# Reading the interface between a nanobody and the ribonuclease P protein

## The starting design

The starting design is a 124-residue nanobody (VHH), modelled against the ribonuclease P protein component from Actinomycetes.

Target sequence: MLPNGARMRSSDEFRLTVRRGIRAAKPSVVVHARLGDSPPAQVGFVVSKAVGNAVTRNRTKRRLRHLAAGRLAGLPATARVVVRALPLASAEPERLVDDFTAAWDRAVARAR

Starting binder sequence: EVQLVESGGGVVQPGGSLRLSCAASGFTISDEYMYWYRQAAGIERELIASIFGESYTYYADSVKGRFTISRDNSENTMYLQMNSLRAEDTGLYYCVKDADIPSSGFDEDGFYHWGQGTLVTVSS

This is the structural model for those sequences.
Amino acid sequence: MLPNGARMRSSDEFRLTVRRGIRAAKPSVVVHARLGDSPPAQVGFVVSKAVGNAVTRNRTKRRLRHLAAGRLAGLPATARVVVRALPLASAEPERLVDDFTAAWDRAVARAR
Amino acid sequence: EVQLVESGGGVVQPGGSLRLSCAASGFTISDEYMYWYRQAAGIERELIASIFGESYTYYADSVKGRFTISRDNSENTMYLQMNSLRAEDTGLYYCVKDADIPSSGFDEDGFYHWGQGTLVTVSS
């Protein structure tokens, strides 16, 4: 899973990344990416009640953390990335890997 | 200010049809990820249909083939055409919009705007 040192914790970092980052969206996920001021790269996750109940949200967040952990090494050292689950992340879970990969790669590439 | 106003609910017999409308203001619906949810008494809200951009729609298995989501960009309105209605379709139907940017601060649920709901009753 994603190491604690790479987890985004600051409300300000979440807000800046969502407001000012490059956005890439697919039916099940949105990725926002920007370059921050300092290492390390940080990844945050948003999974709202629109996605489902607590069990569904926790499962969805765990899947996103797993996918992000596998791509962490490819991030710029100062990257700030927010991954937001859309309702289809739980309603059509089979599409999540492809959507995540496409949205992540596009947002990160454009943020460089 | 984003507003979503649902209408078109009512009482209908099994096998009947209804068309729900969601009039949107404060944004352009053609640019947004839009959803229909329903909630039956004692049950959690269920995503039943979604529309994204020009080419993608989603339907829950429980409504596929019977319900059609659409939008009219000139009226800034989303629709749900519900055909072959069944008793289990009874519930409160919500129009929902995904927002890219919360209006203030950071709040995970602030990415979504919900209408007030319109009641559909299918009498058996």

Numbering runs sequentially along each chain and follows no antibody scheme. The binder's Y33 and Y35 in CDR1, with F52, Y56 and Y58 in CDR2, cover a patch around target P27, L86, P87 and L88. CDR3 lays F106 and F111 near target V46, rests Y112 against target S48, A50 and P87, and forms salt bridges with target R23, K61 and R84. The framework also takes part, with binder Y37 hydrogen-bonding to the backbone of target A50.

All structures and outcomes here are computed, with each change's effect inferred from a predicted interface rather than measured. Each trial alters the working design, the best binder so far, and is compared with it.

## CDR3 and the edge of CDR2

Trial 1. True or false: would E108->P boost the binder's affinity for the target?

Prediction: True, modelled affinity goes up. In CDR3, E108 lies against target V46 and forms a salt bridge with target K61. Proline gives up the bridge but touches both V46 and S48 of the target. Its rigid ring may steady the loop and suit this surface better than a charged group does. The working design now carries P108.

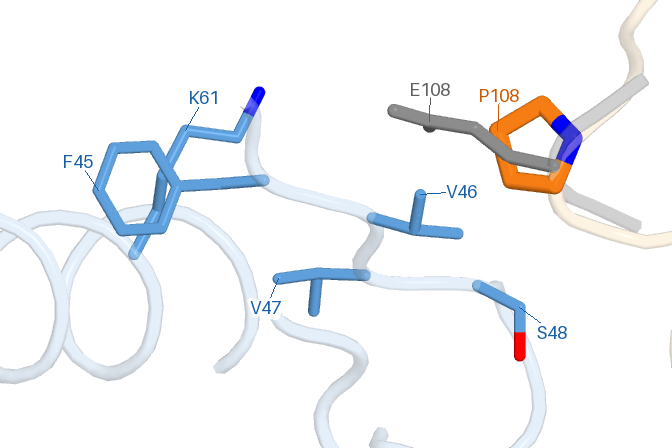
E108->P beside target V46, S48 and K61, with the old side chain gray, the new one orange and target residues blue. Dashes in these pictures mark polar contacts in a single prediction; some don't hold up in repeat predictions, and the text doesn't count them.

Trial 2. How should the Y112->Q variant rank against the working design in binding the target?

Prediction: Far below it. This CDR3 tyrosine spans target S48, A50 and P87, and with glutamine no reliable binding arrangement emerges. A narrow polar side chain probably cannot replace a broad ring that links two stretches of the target.

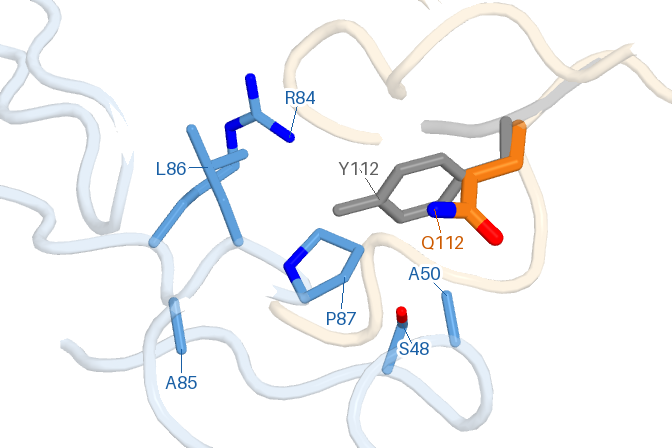
Y112->Q overlaid on the working design's pose, near target S48, A50 and P87.

Trial 3. Would you expect Y58->R to destabilise the complex?

Prediction: Yes, the complex is likely to be greatly destabilised. In CDR2, Y58 rests on target L88, A91 and E92. Arginine could in principle pair with that glutamate, but the variant's placement is uncertain. The ring's fit against the leucine and alanine seems to matter more than an opposite charge.

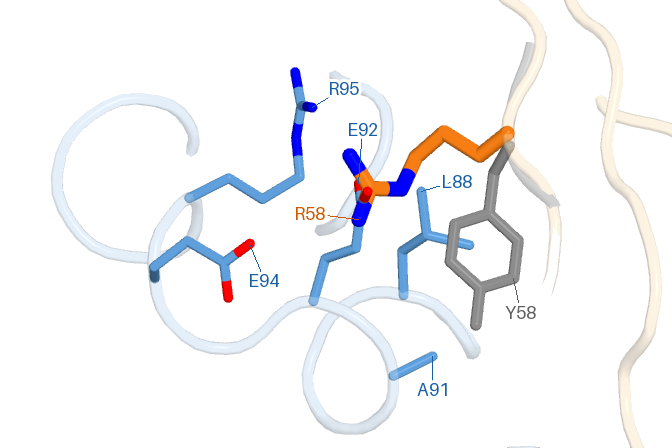
Y58->R overlaid on the working design's pose, near target L88, A91 and E92.

Trial 4. Does G105->D enhance binding to the target?

Prediction: No, it sharply reduces computed binding. G105 in CDR3 only grazes target R15, and the variant has no dependable pose, so contacts do not explain the loss. Glycine may allow a backbone shape that aspartate makes costly.

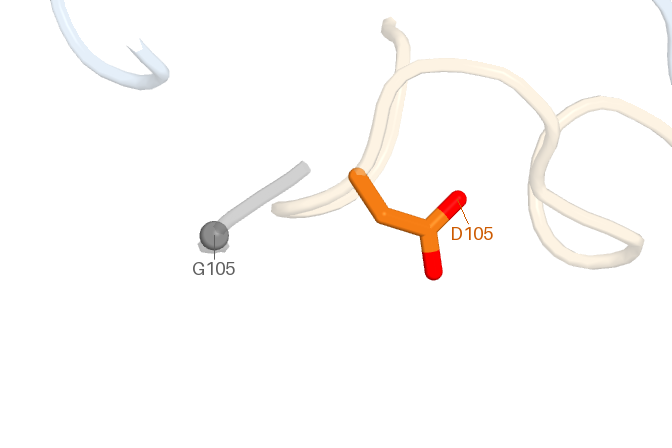
G105->D overlaid on the working design's pose, with no target residue close enough to draw.

Trial 5. How would you characterise the joint effect of Y58->L, I101->L and F106->E on binding?

Prediction: Very unfavourable, as predicted binding suffers badly. Beforehand, Y58 covers target L88, A91 and E92, while in CDR3 I101 touches target R19 and F106 meets target F14 and V46. The variant cannot be placed with confidence. Losing aromatic rings and putting a charge beside a hydrophobic patch are plausible causes, but no single change can be blamed.

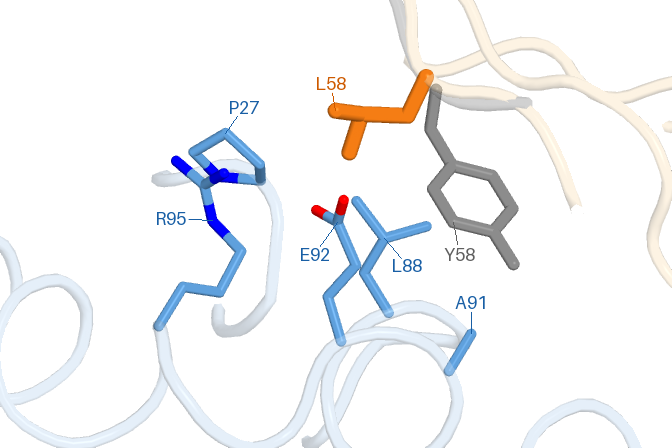
Y58->L overlaid on the working design's pose, near target L88, A91 and E92.

## Around target P87 and R19

Trial 6. With Y35->V, S50->I and I101->Q, does the binder still hold onto the target as well as before?

Prediction: No, it is expected to hold on less well. Valine at CDR1 position 35 loses the tyrosine's contact with target P87. Isoleucine at CDR2 position 50 settles against target L88, which serine only brushed, and Q101 still touches target R19.

Neighbours adjust too. Binder Y33 leaves target A25 and K26, gaining contact with target P87 and a hydrogen bond to the backbone of target P27. Binder F52 trades target L88 for K26. The new contacts apparently fail to repay those lost.

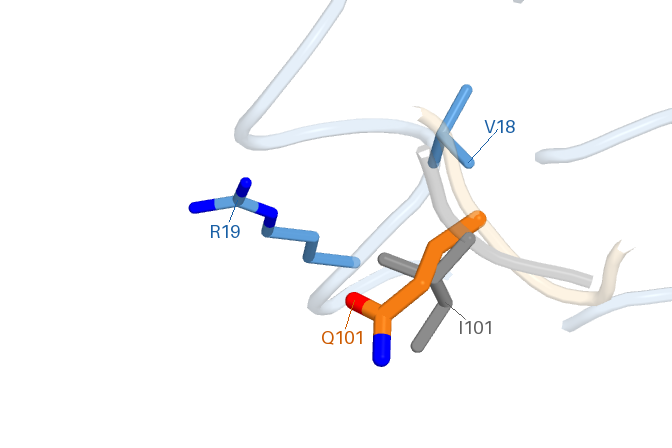
I101->Q beside target V18 and R19.

Trial 7. True or false: would Y112->N raise affinity for the target?

Prediction: False; modelled affinity drops steeply. The tyrosine's contacts with target S48, A50 and P87 give way to an uncertain pose. Asparagine fares as glutamine did, suggesting that this site needs the ring's surface and that an amide's hydrogen bonding is no substitute.

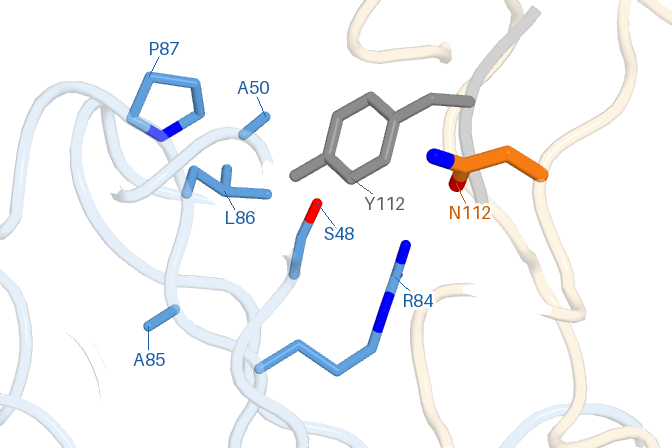
Y112->N beside target S48, A50 and P87.

Trial 8. Where should a variant with F52->Y, D100->S and I101->V rank against the working design?

Prediction: About level with it. Y52 loses the phenylalanine's steady contact with target P27 and L88, and S100 in CDR3 loses the salt bridge to target R23. V101 keeps target R19 and adds V18. Either the gain offsets the losses or these contacts count for little. None of the changes is carried forward.

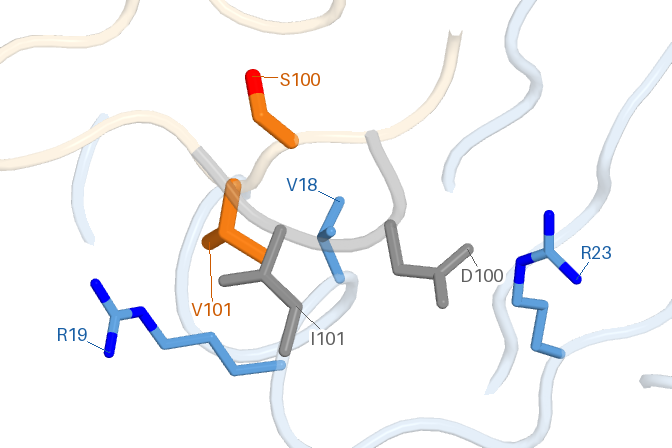
I101->V and D100->S beside target V18, R19 and R23.

## The hydrogen bonds and charges of CDR2 and CDR3

Trial 9. Would you expect Y56->H, P108->T and D109->N together to destabilise the complex?

Prediction: Yes, severe destabilisation is likely. Binder Y56 lies against target P27 and R95 and hydrogen-bonds to target E92 and R95. Binder P108 touches target V46 and S48, while D109 contacts target K49 and hydrogen-bonds to its backbone. The variant has no trustworthy pose. Histidine's shorter reach, a looser loop or the missing negative charge could each contribute.

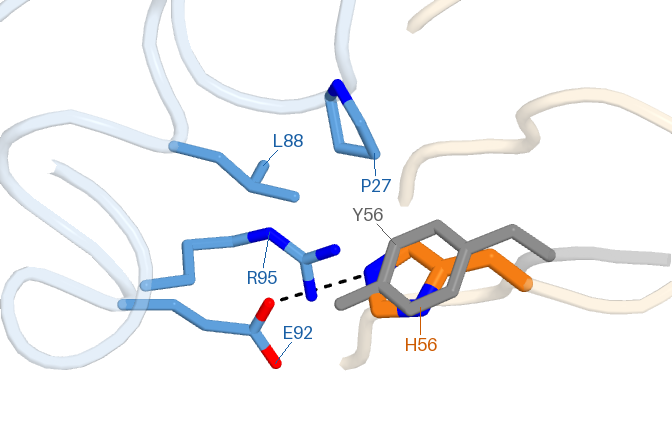
Y56->H beside target P27, L88, E92 and R95.

Trial 10. Does the D109->F variant enhance binding?

Prediction: No, computed binding is much reduced, and the binder's position becomes unclear. Aspartate accepts a hydrogen bond from the backbone of target K49 and complements that lysine's charge. A phenylalanine side chain can do neither, which probably accounts for the loss.

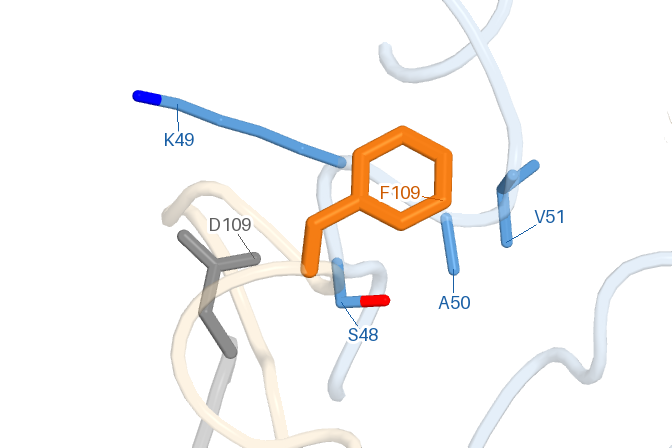
D109->F overlaid on the working design's pose, near target S48, K49 and A50.

Trial 11. What effect do Y56->I, P102->L and S103->N have on binding?

Prediction: A strongly unfavourable one, with no convincing complex modelled. Isoleucine lacks the hydroxyl that suits Y56 to hydrogen bonding with target E92 and R95. In CDR3, the backbone of P102 bonds to target R19, which binder S103 only skims. Lost polar contacts or a reshaped loop could be responsible, and this trial cannot separate them.

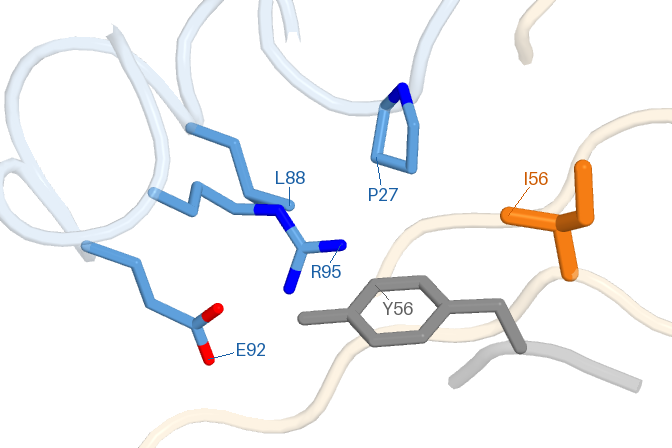
Y56->I beside target P27, L88, E92 and R95.

Trial 12. Does a variant with S55->G, I101->V and P108->E hold the target as well as before?

Prediction: No, its predicted hold is far weaker and its pose unresolved. In the working design, S55 in CDR2 has no lasting target contact, I101 touches target R19, and P108 meets target V46 and S48. Undoing trial 1 probably contributes, though extra flexibility from glycine may also matter.

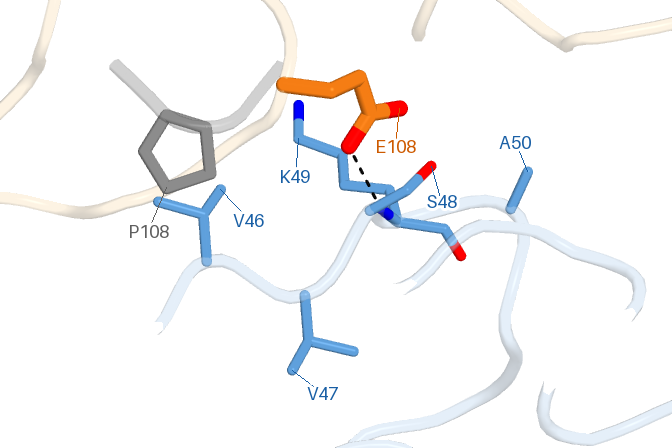
P108->E beside target V46, S48 and K49.

Trial 13. True or false: would D98->E, P102->L and Y112->N together boost affinity?

Prediction: False; expected affinity falls a long way, and no clear pose remains. These CDR3 changes affect the salt bridge from D98 to target R84, the backbone bond from P102 to target R19, and the ring over target S48, A50 and P87. Y112->N was very damaging alone and could suffice here, so little is learned about the other two.

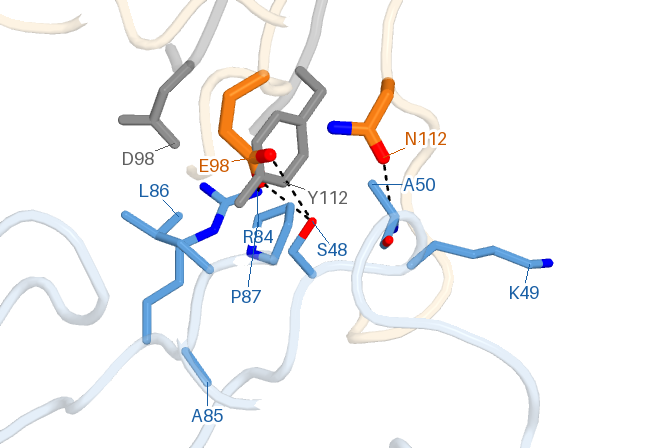
Y112->N and D98->E beside target S48, A50, R84 and P87.

## Around target P27 and along CDR3

Trial 14. How should Y33->Q rank against the working design?

Prediction: Far below it. This CDR1 tyrosine lies across target A25, K26 and L86, whereas the glutamine variant cannot be positioned reliably. The ring probably covers nonpolar surface, including the lysine's carbon chain, that a smaller amide serves poorly.

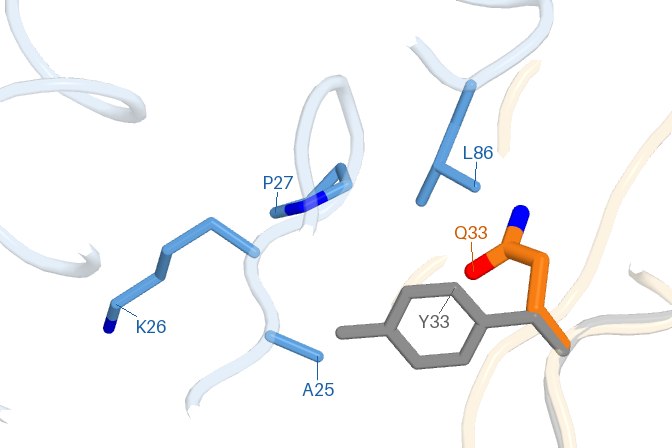
Y33->Q overlaid on the working design's pose, near target A25, K26 and L86.

Trial 15. Would you expect I101->V alone to destabilise the complex?

Prediction: No, stability likely stays about the same. Valine keeps the contact with target R19, and the backbone of binder A99 gains a hydrogen bond to target R84 without evident benefit. Isoleucine's extra carbon seems dispensable, making this change an unlikely sole cause of the loss in trial 12. The working design keeps I101.

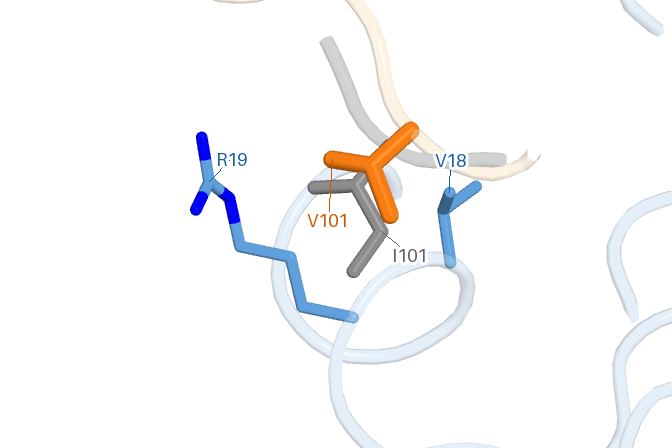
I101->V beside target V18 and R19.

Trial 16. Does F52->I enhance binding to the target?

Prediction: Yes, it enhances modelled binding. This CDR2 position touches target P27 and L88 both before and after, while binder Y33 loses contact with target A25, so the contacts alone do not explain the gain. A compact branched side chain may fit between the proline and leucine more comfortably than a ring. I52 joins P108 in the working design.

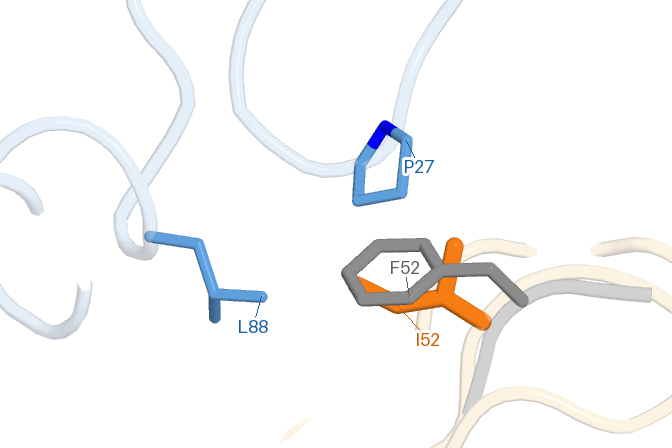
F52->I beside target P27 and L88.

Trial 17. How would you characterise the effect of F106->P on binding?

Prediction: Unfavourable, as computed binding suffers. In the working design, this CDR3 phenylalanine reaches target S11, F14, R15 and V46. Proline retains only S11 and F14. It is probably too short to bridge from the target's helix to its strand, and may also constrain the loop.

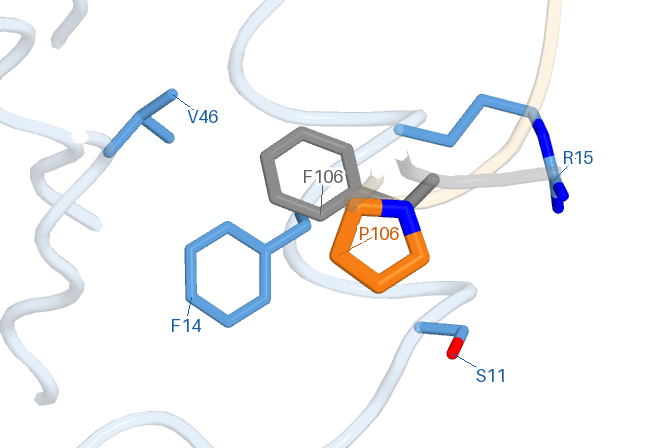
F106->P beside target S11, F14, R15 and V46.

Trial 18. With D98->Y, D100->E and F111->Q, does the binder still hold on as well as before?

Prediction: Yes, and it is expected to hold even better. All three positions lie in CDR3. Y98 replaces the salt bridge to target R84 with a hydrogen bond and lies against target R84 and L86. E100 keeps the contact and salt bridge with target R23, but lacks the bridge that D100 also makes to target R84. Q111 stays against target R84 while giving up V18 and V46, and binder I101 loses touch with target R19.

The tyrosine's added surface may outweigh these losses, but no variant isolates it. All three changes are carried forward.

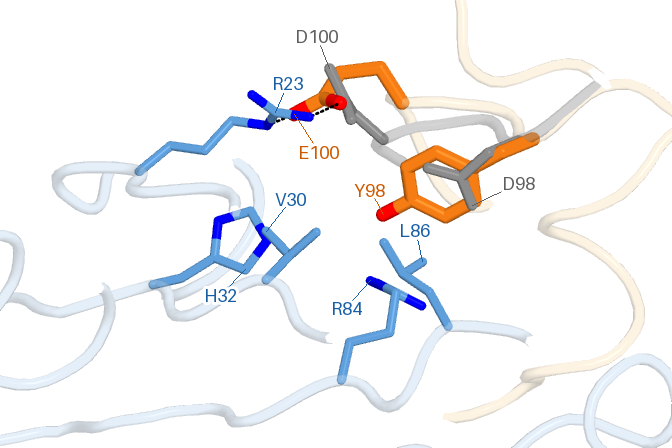
D100->E and D98->Y beside target R23, R84 and L86.

## The whole interface

The best design overall combines F52->I, D98->Y, D100->E, E108->P and F111->Q. It is predicted to bind far better than the starting design, and its interface is modelled with confidence.

Final binder sequence: EVQLVESGGGVVQPGGSLRLSCAASGFTISDEYMYWYRQAAGIERELIASIIGESYTYYADSVKGRFTISRDNSENTMYLQMNSLRAEDTGLYYCVKYAEIPSSGFDPDGQYHWGQGTLVTVSS

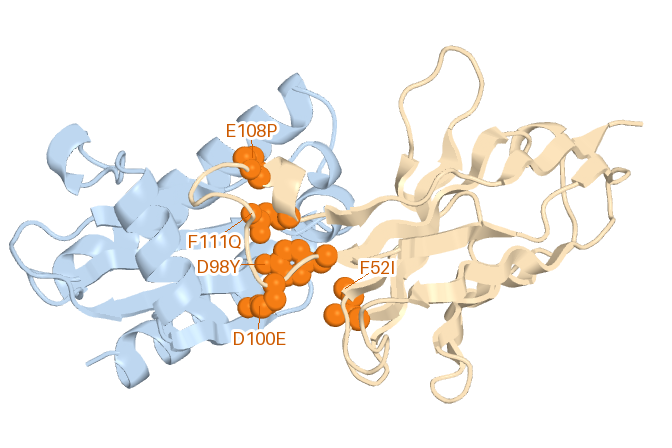
The whole final complex, with the target pale blue, the binder pale orange and side chains that differ from the start as orange spheres.

## What this target wants from a binder

The predictions favor tyrosines around the target's L86 to L88 stretch. Binder Y33, Y58 and Y112 have the clearest support, since single polar or charged replacements cost a great deal. Binder Y35 on target P87, and Y56 bonding to target E92 and R95, also look worth keeping, though they were changed only in combinations. Beside target P27 and L88, isoleucine is preferred to phenylalanine at binder position 52.

In CDR3, the predictions favor glycine at 105, a large hydrophobic ring at 106 against target F14, proline at 108 against target V46 and S48, and aspartate at 109 beside target K49. Facing target R23 and R84, binder Y98, E100 and Q111 are favored as a set, while position 101 accepts isoleucine or valine.

They argue against shrinking the key rings, replacing binder G105 with aspartate, or putting a bulky nonpolar group at 109. They give no reason to preserve every salt bridge: on this basic surface, the improved CDR3 variants each give up charge pairing while gaining close contact elsewhere.